The target is a globin domain-containing protein from Planctomycetia.

Target sequence: MMNIHQSLQRILEAKDQLASMFYEHFLTQYPEYRPLFDRVDFSRQQVLLTTTLMIVERFDSSPSPAVEQYLQYLGTKHHQLEIPRFAFDQWIEAMLTTMQRFHGDDWSEDLAQQWRAAIENARDRMFQGYEERMTV

Starting nanobody, numbered sequentially along the chain: QVQLQESGGGLVQAGGSLRLSCAASGRTGSIINVAWFRQTPGKEREFVAAINWILGITLYADSVKGRLTISRGNAKNTVSLQMNVLKPDDTAVYYCAAISIEDLDIKDYWGQGTQVTVSS

Predicted structure:
Amino acid sequence: MMNIHQSLQRILEAKDQLASMFYEHFLTQYPEYRPLFDRVDFSRQQVLLTTTLMIVERFDSSPSPAVEQYLQYLGTKHHQLEIPRFAFDQWIEAMLTTMQRFHGDDWSEDLAQQWRAAIENARDRMFQGYEERMTV
Amino acid sequence: QVQLQESGGGLVQAGGSLRLSCAASGRTGSIINVAWFRQTPGKEREFVAAINWILGITLYADSVKGRLTISRGNAKNTVSLQMNVLKPDDTAVYYCAAISIEDLDIKDYWGQGTQVTVSS
């Protein structure tokens, strides 16, 4: 049965396929987020997304201060863009749907729960920087 | 593997300046992020500043904003931390850390640290 590390390896071996599938799905479902990408180089955005998934998996398996700082950096950037907290939950569901489509028959409920837990933990770390840094 | 070496620490009077450097060697082409941390005895490491290659932006801790500047150095594979208007509270060991993508995996590396001492 495929685990989160094996899932990530297949995603990375397919280069930007998952990222392309994700943005097509996410922006079709939530067109209100399209303006956030109006001046963005999508090839860079795809690399950012797959790098973020690598950070999420690394944070889940073996965190370190540098990896945690990367997540805090992402959180600060999203806060500067005024992205509401509920958008992260929409992102998580869209990402899990995309991974299910990408993996097909190799997708399982256990793998879905592993990815959900990892992404939610990373999200929570991103959020820890929002309020405290902005009030100091 | 990546090796990091900090330099540029030392003793300086309050209000003075120092420039720290972090030199990377080895498999440096896969580095995506470099950050500076600092640590005083008995405390946890504190984030200072970071520069990210993919996002193309910098981030600073609130305690140093406006006084410290992180940038890519003139030499290839170096990152500089320009430290101005130094205060005794800036006294610490300063560490650089790098995140790299190697063999489809995230690796982090740390330097040995460089001491900065700000006298009043």

All structures and binding effects described here are computed, and would need to be confirmed by experiment.

Round 1 makes L59N+L104V in the nanobody. L59, in CDR2, lies against the target's Y73 and T76, while L104, in CDR3, touches the target's Q9 and L12 and has a backbone hydrogen bond to Q9. Predicted binding is sharply reduced. The model cannot place this variant reliably, and the pair alone does not tell us which mutation is responsible.

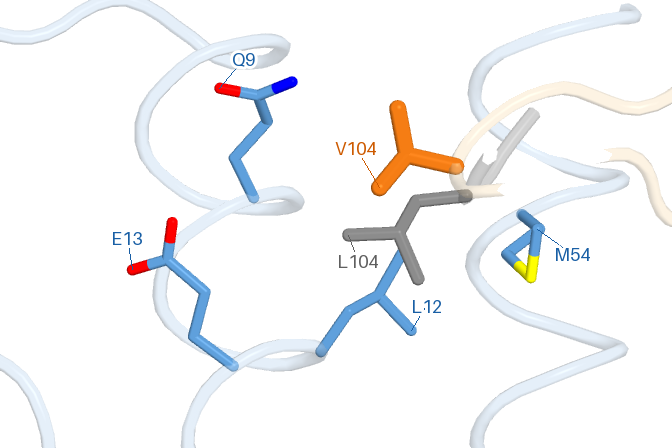
L104V near the target's Q9 and L12, with the old side chain gray, the new one orange and target residues blue. Throughout, dashed lines are the polar contacts of just the one model drawn; a bond that most other predictions lack is treated as absent in the text.

Round 2 tries I99F in CDR3, where the isoleucine rests on the target's A66 and Y70. This is expected to be a much weaker binder. No dependable pose emerges, possibly because a rigid ring needs more room than this helical surface offers.

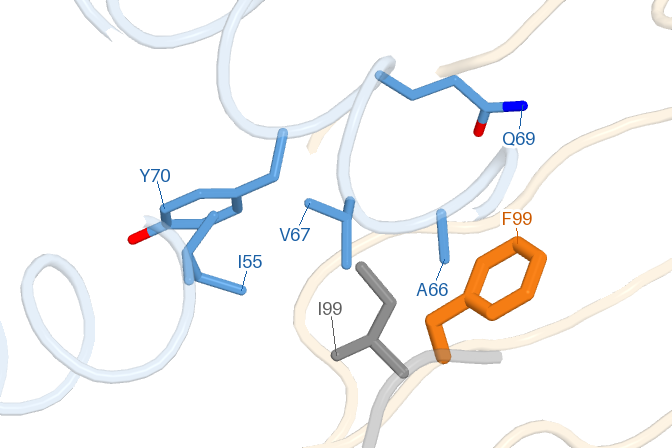
I99F with the target's A66, V67 and Y70.

Round 3 combines I54V+L104I. I54, in CDR2, contacts the target's L48, and L104 sits on the target's Q9 and L12. Predicted binding is reduced. The shorter V54 leaves the target's L48 and only grazes R44. I104 touches the target's H5, Q9 and L12 but lacks the backbone hydrogen bond. Either loss could account for the result.

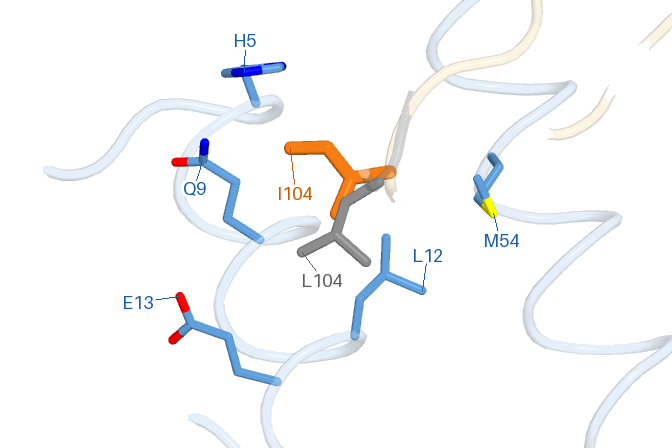
L104I beside the target's H5, Q9 and L12.

In round 4, I101N replaces a CDR3 isoleucine that leans on the target's M54. The mutation is expected to hurt badly, and the complex has no convincing arrangement. An amide is probably a poor partner for methionine, since it must shed water and gets little in return.

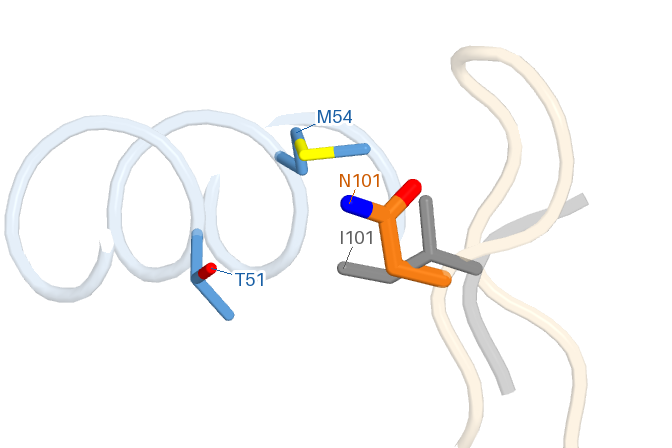
I101N opposite the target's T51 and M54.

Round 5 tests L104V alone, at the leucine touching the target's Q9 and L12. The variant is expected to be a weaker binder. Valine keeps both neighbors but, like isoleucine, loses the backbone hydrogen bond to Q9, so branching close to the main chain may not suit this loop. The decline is milder than in round 1, suggesting that L59N added to the damage there.

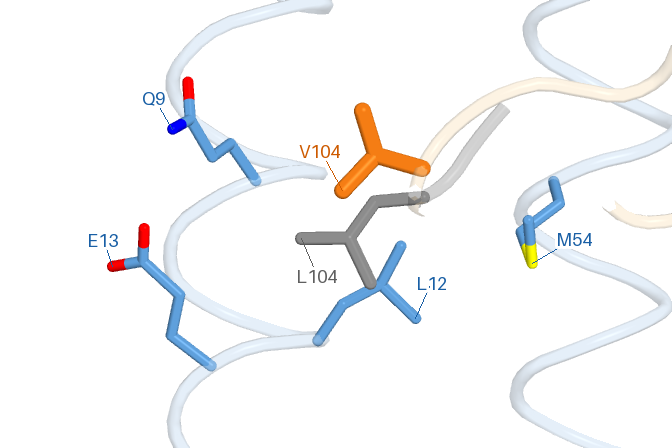
L104V with the target's Q9, L12, E13 and M54.

Round 6 introduces D108Y in CDR3. The aspartate forms a salt bridge with the target's R58 and a hydrogen bond with S64. Predicted binding is greatly reduced, and the nanobody's placement becomes uncertain. Tyrosine cannot pair its charge with arginine as a carboxylate does, and its bulk may compound the problem.

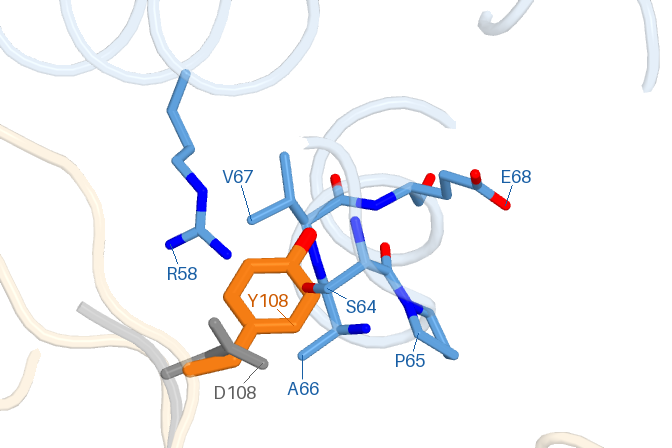
D108Y laid onto the earlier design's pose, near the target's R58 and S64.

Round 7 makes I32H in CDR1, at a residue that just brushes the target's T51 and Y70. The result is expected to be a far weaker binder. Histidine finds no consistent partner, while the nanobody's N33 and A50 pick up contacts and its F37 loses the target's Q69. These local changes do not readily explain so large a drop.

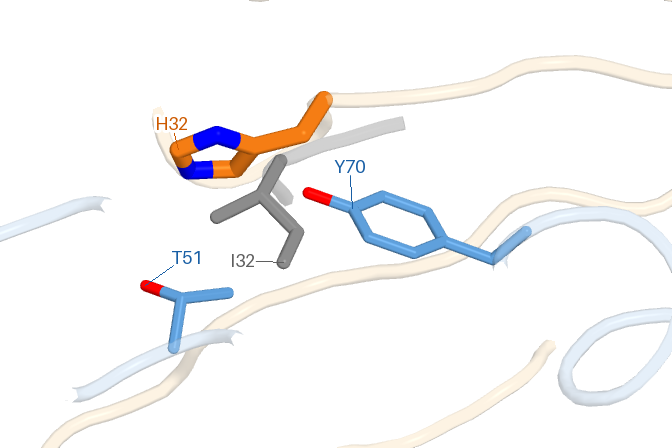
I32H near the target's T51 and Y70.

Round 8 is I54L, at the CDR2 isoleucine touching the target's L48. Predicted binding is improved. Leucine keeps that contact and adds a backbone hydrogen bond to the target's R44. Moving the branch outward may let the main chain settle better while preserving the nonpolar reach that valine lacked. I54L is carried forward into the best design so far.

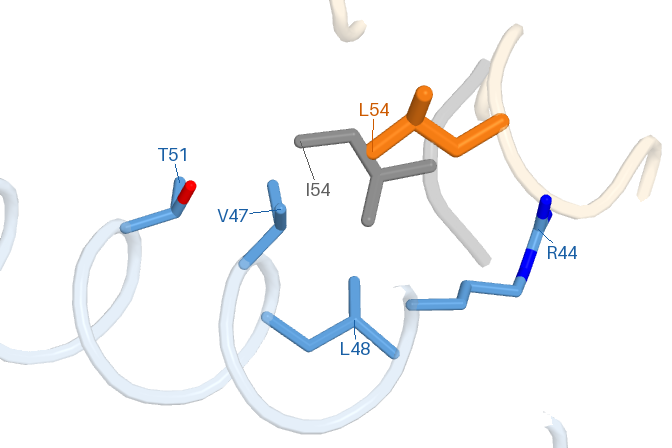
I54L with the target's R44, V47, L48 and T51.

Round 9 adds N33I in CDR1, where the asparagine now makes only glancing contact with the target's Y70. This is expected to hurt severely, and no trustworthy pose is found. So light a contact explains little, though the site may need a polar group or dislike a branched one.

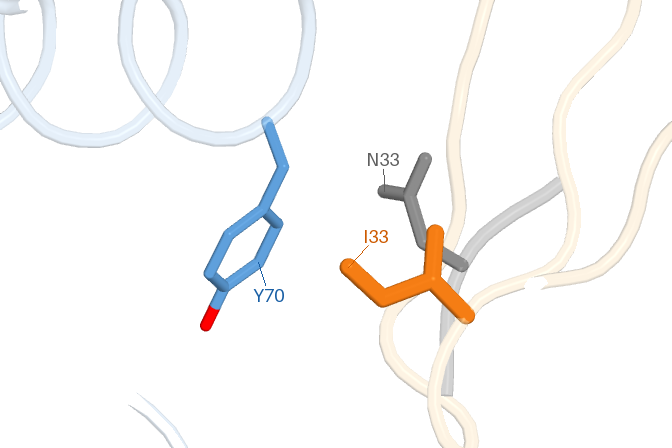
N33I beside the target's Y70.

Round 10 tries L59H, replacing the leucine that lies on the target's Y73 and T76. Against the best design so far, predicted binding is strongly reduced. Histidine touches the same residues, so the contacts alone give no reason. A flat, polar ring may simply fill this space less well than leucine.

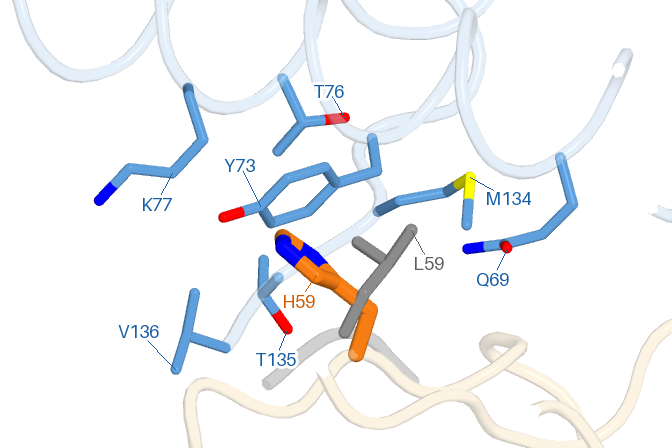
L59H among the target's Y73, T76, M134 and T135.

Round 11 makes L59Q at that same leucine on the target's Y73 and T76. It is expected to be a much weaker binder. Glutamine keeps Y73 but loses T76, and the nanobody's L54 loses its hydrogen bond to the target's R44. Taken with asparagine and histidine, this suggests that position 59 needs a nonpolar side chain.

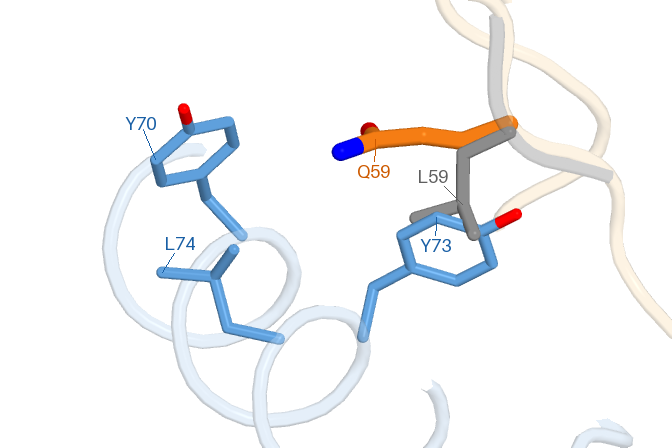
L59Q, with the old binder laid onto the new pose, near the target's Y70, Y73 and L74.

In round 12, L55W enlarges a CDR2 residue that lightly touches the target's R44 and Y73. Predicted binding is reduced. Tryptophan reaches the target's L48, Y73, L74 and K77, yet the broader footprint brings no benefit. Fitting the indole may strain the loop, although the contacts do not show this.

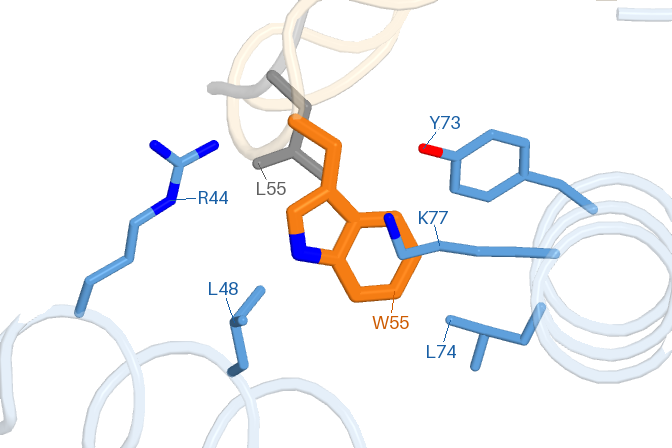
L55W with the target's R44, L48, Y73, L74 and K77.

Round 13 makes L104N. Here the leucine touches the target's L12 and hydrogen bonds through its backbone to Q9. The mutation is expected to help. Asparagine keeps both interactions, and elsewhere the nanobody's F37, I57 and W110 regain contacts with the target's Q69, Y73 and A66, respectively. Like leucine, and unlike valine or isoleucine, asparagine has no branch at the beta carbon, so backbone shape may matter more here than hydrophobicity. L104N joins I54L in the best design so far.

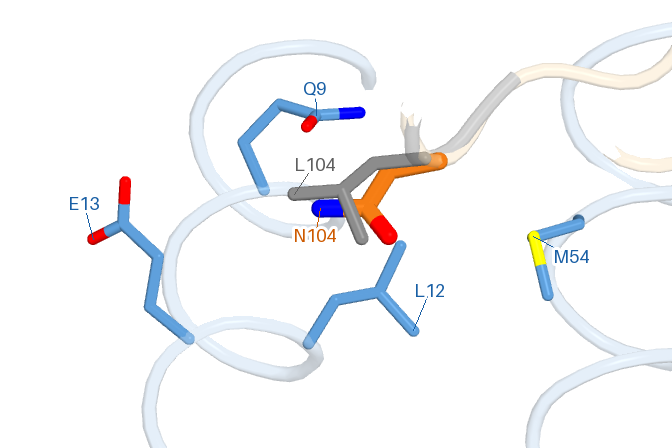
L104N next to the target's Q9 and L12.

Round 14 tries D108E, lengthening the acid that engages the target's R58 and S64. The variant is expected to be a weaker binder. Glutamate keeps both interactions and also touches the target's A66. However, the nanobody's W110 loses A66, and its L59 and D62 lose contacts with T135 and R133 in the target's C-terminal tail. The extra methylene may nudge the whole nanobody out of position.

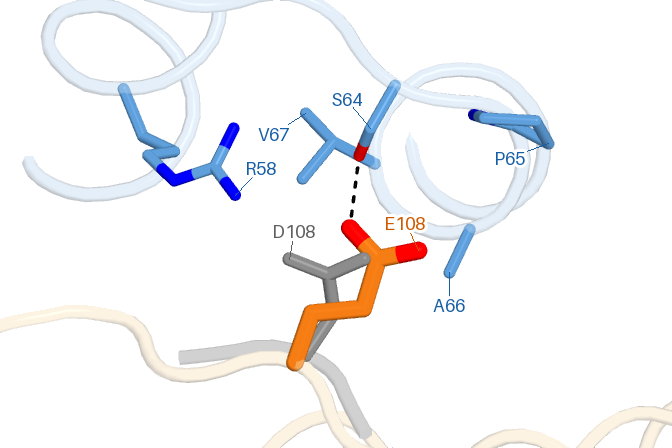
D108E with the target's R58, S64 and A66.

Round 15 pairs N33Q+I99L. N33 skims the target's Y70, and I99 rests on the target's A66 and Y70. Predicted binding is essentially unchanged. Q33 hydrogen bonds to the backbone of the target's A66, and L99 adds V67 to its neighbors, but the nanobody's L59 and Y60 lose contacts with the target's tail. Gains and losses may cancel, and neither mutation is kept.

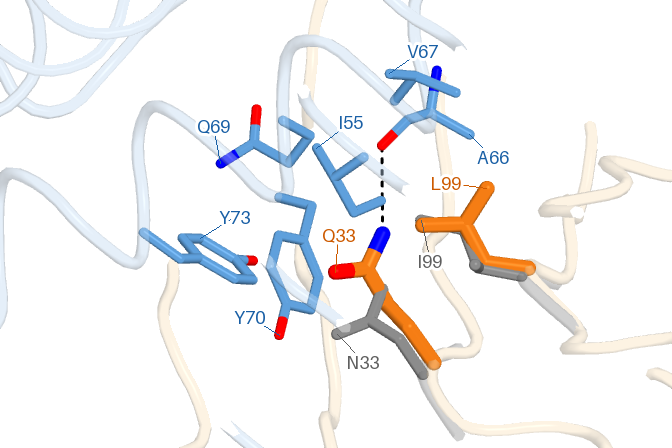
N33Q+I99L around the target's A66, V67 and Y70.

Round 16 makes I57S+D105E. I57, in CDR2, lies against the target's Y73 and K77, with a backbone hydrogen bond to Y73. D105, in CDR3, sits near the like charge of the target's E57. Predicted binding is improved, and both mutations are kept. Serine gives up the packing but retains the backbone bond and adds a further hydrogen bond to Y73. E105 is no longer close to the target's E57 and only brushes H5 and M54. Better polar pairing, less repulsion or both could be responsible, since neither mutation is tested alone.

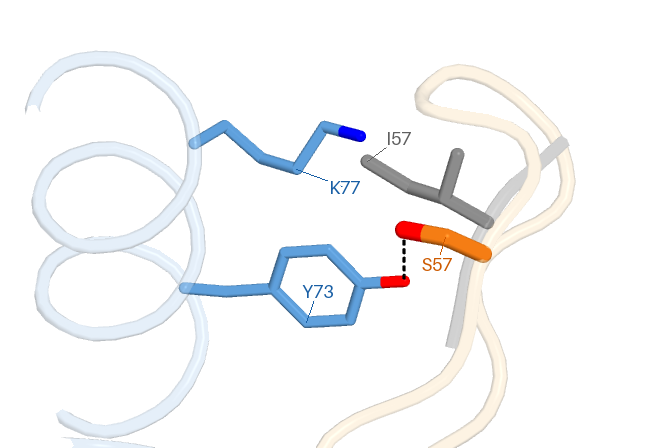
I57S beside the target's Y73 and K77.

The best design overall carries I54L+I57S+L104N+D105E. It has a confidently modelled interface and is expected to be a much stronger binder than the starting nanobody.

Final sequence: QVQLQESGGGLVQAGGSLRLSCAASGRTGSIINVAWFRQTPGKEREFVAAINWLLGSTLYADSVKGRLTISRGNAKNTVSLQMNVLKPDDTAVYYCAAISIEDNEIKDYWGQGTQVTVSS

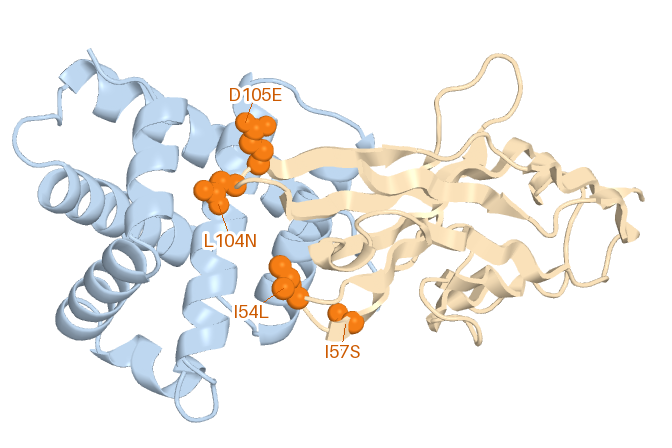
The whole final complex, with the target pale blue, the nanobody pale orange and the changed side chains as orange spheres.

For this target, the predictions favor moderately sized aliphatic side chains on the helical surface. In the nanobody, that means L54 against the target's L48 and T51, L59 against Y73, T76 and M134, I99 against A66 and Y70, and I101 against T51 and M54. The nanobody's I106, never varied, covers the target's M54, I55 and R58, while framework residues F37, F47 and W110 rest on P65, Q69 and A66.

Among the nanobody's polar positions, the predictions favor the short acid D108 for the target's R58 and S64, and an amide at 33 near Q69 and Y70. S57, hydrogen bonded to the target's Y73, is favored together with E105. Asparagine does best at 104 beside the target's L12, although its bond to Q9 is absent from the final model. The nanobody's Y60 and D62 hold the target's tail at T135 and R133.

The predictions argue against polar replacements at nanobody positions 59 and 101, histidine at 32, beta-branched residues at 33 and 104, large aromatics at 55, 99 and 108, and a longer acid at 108. On this surface, a side chain that fits closely appears to count for more than one that touches extra residues.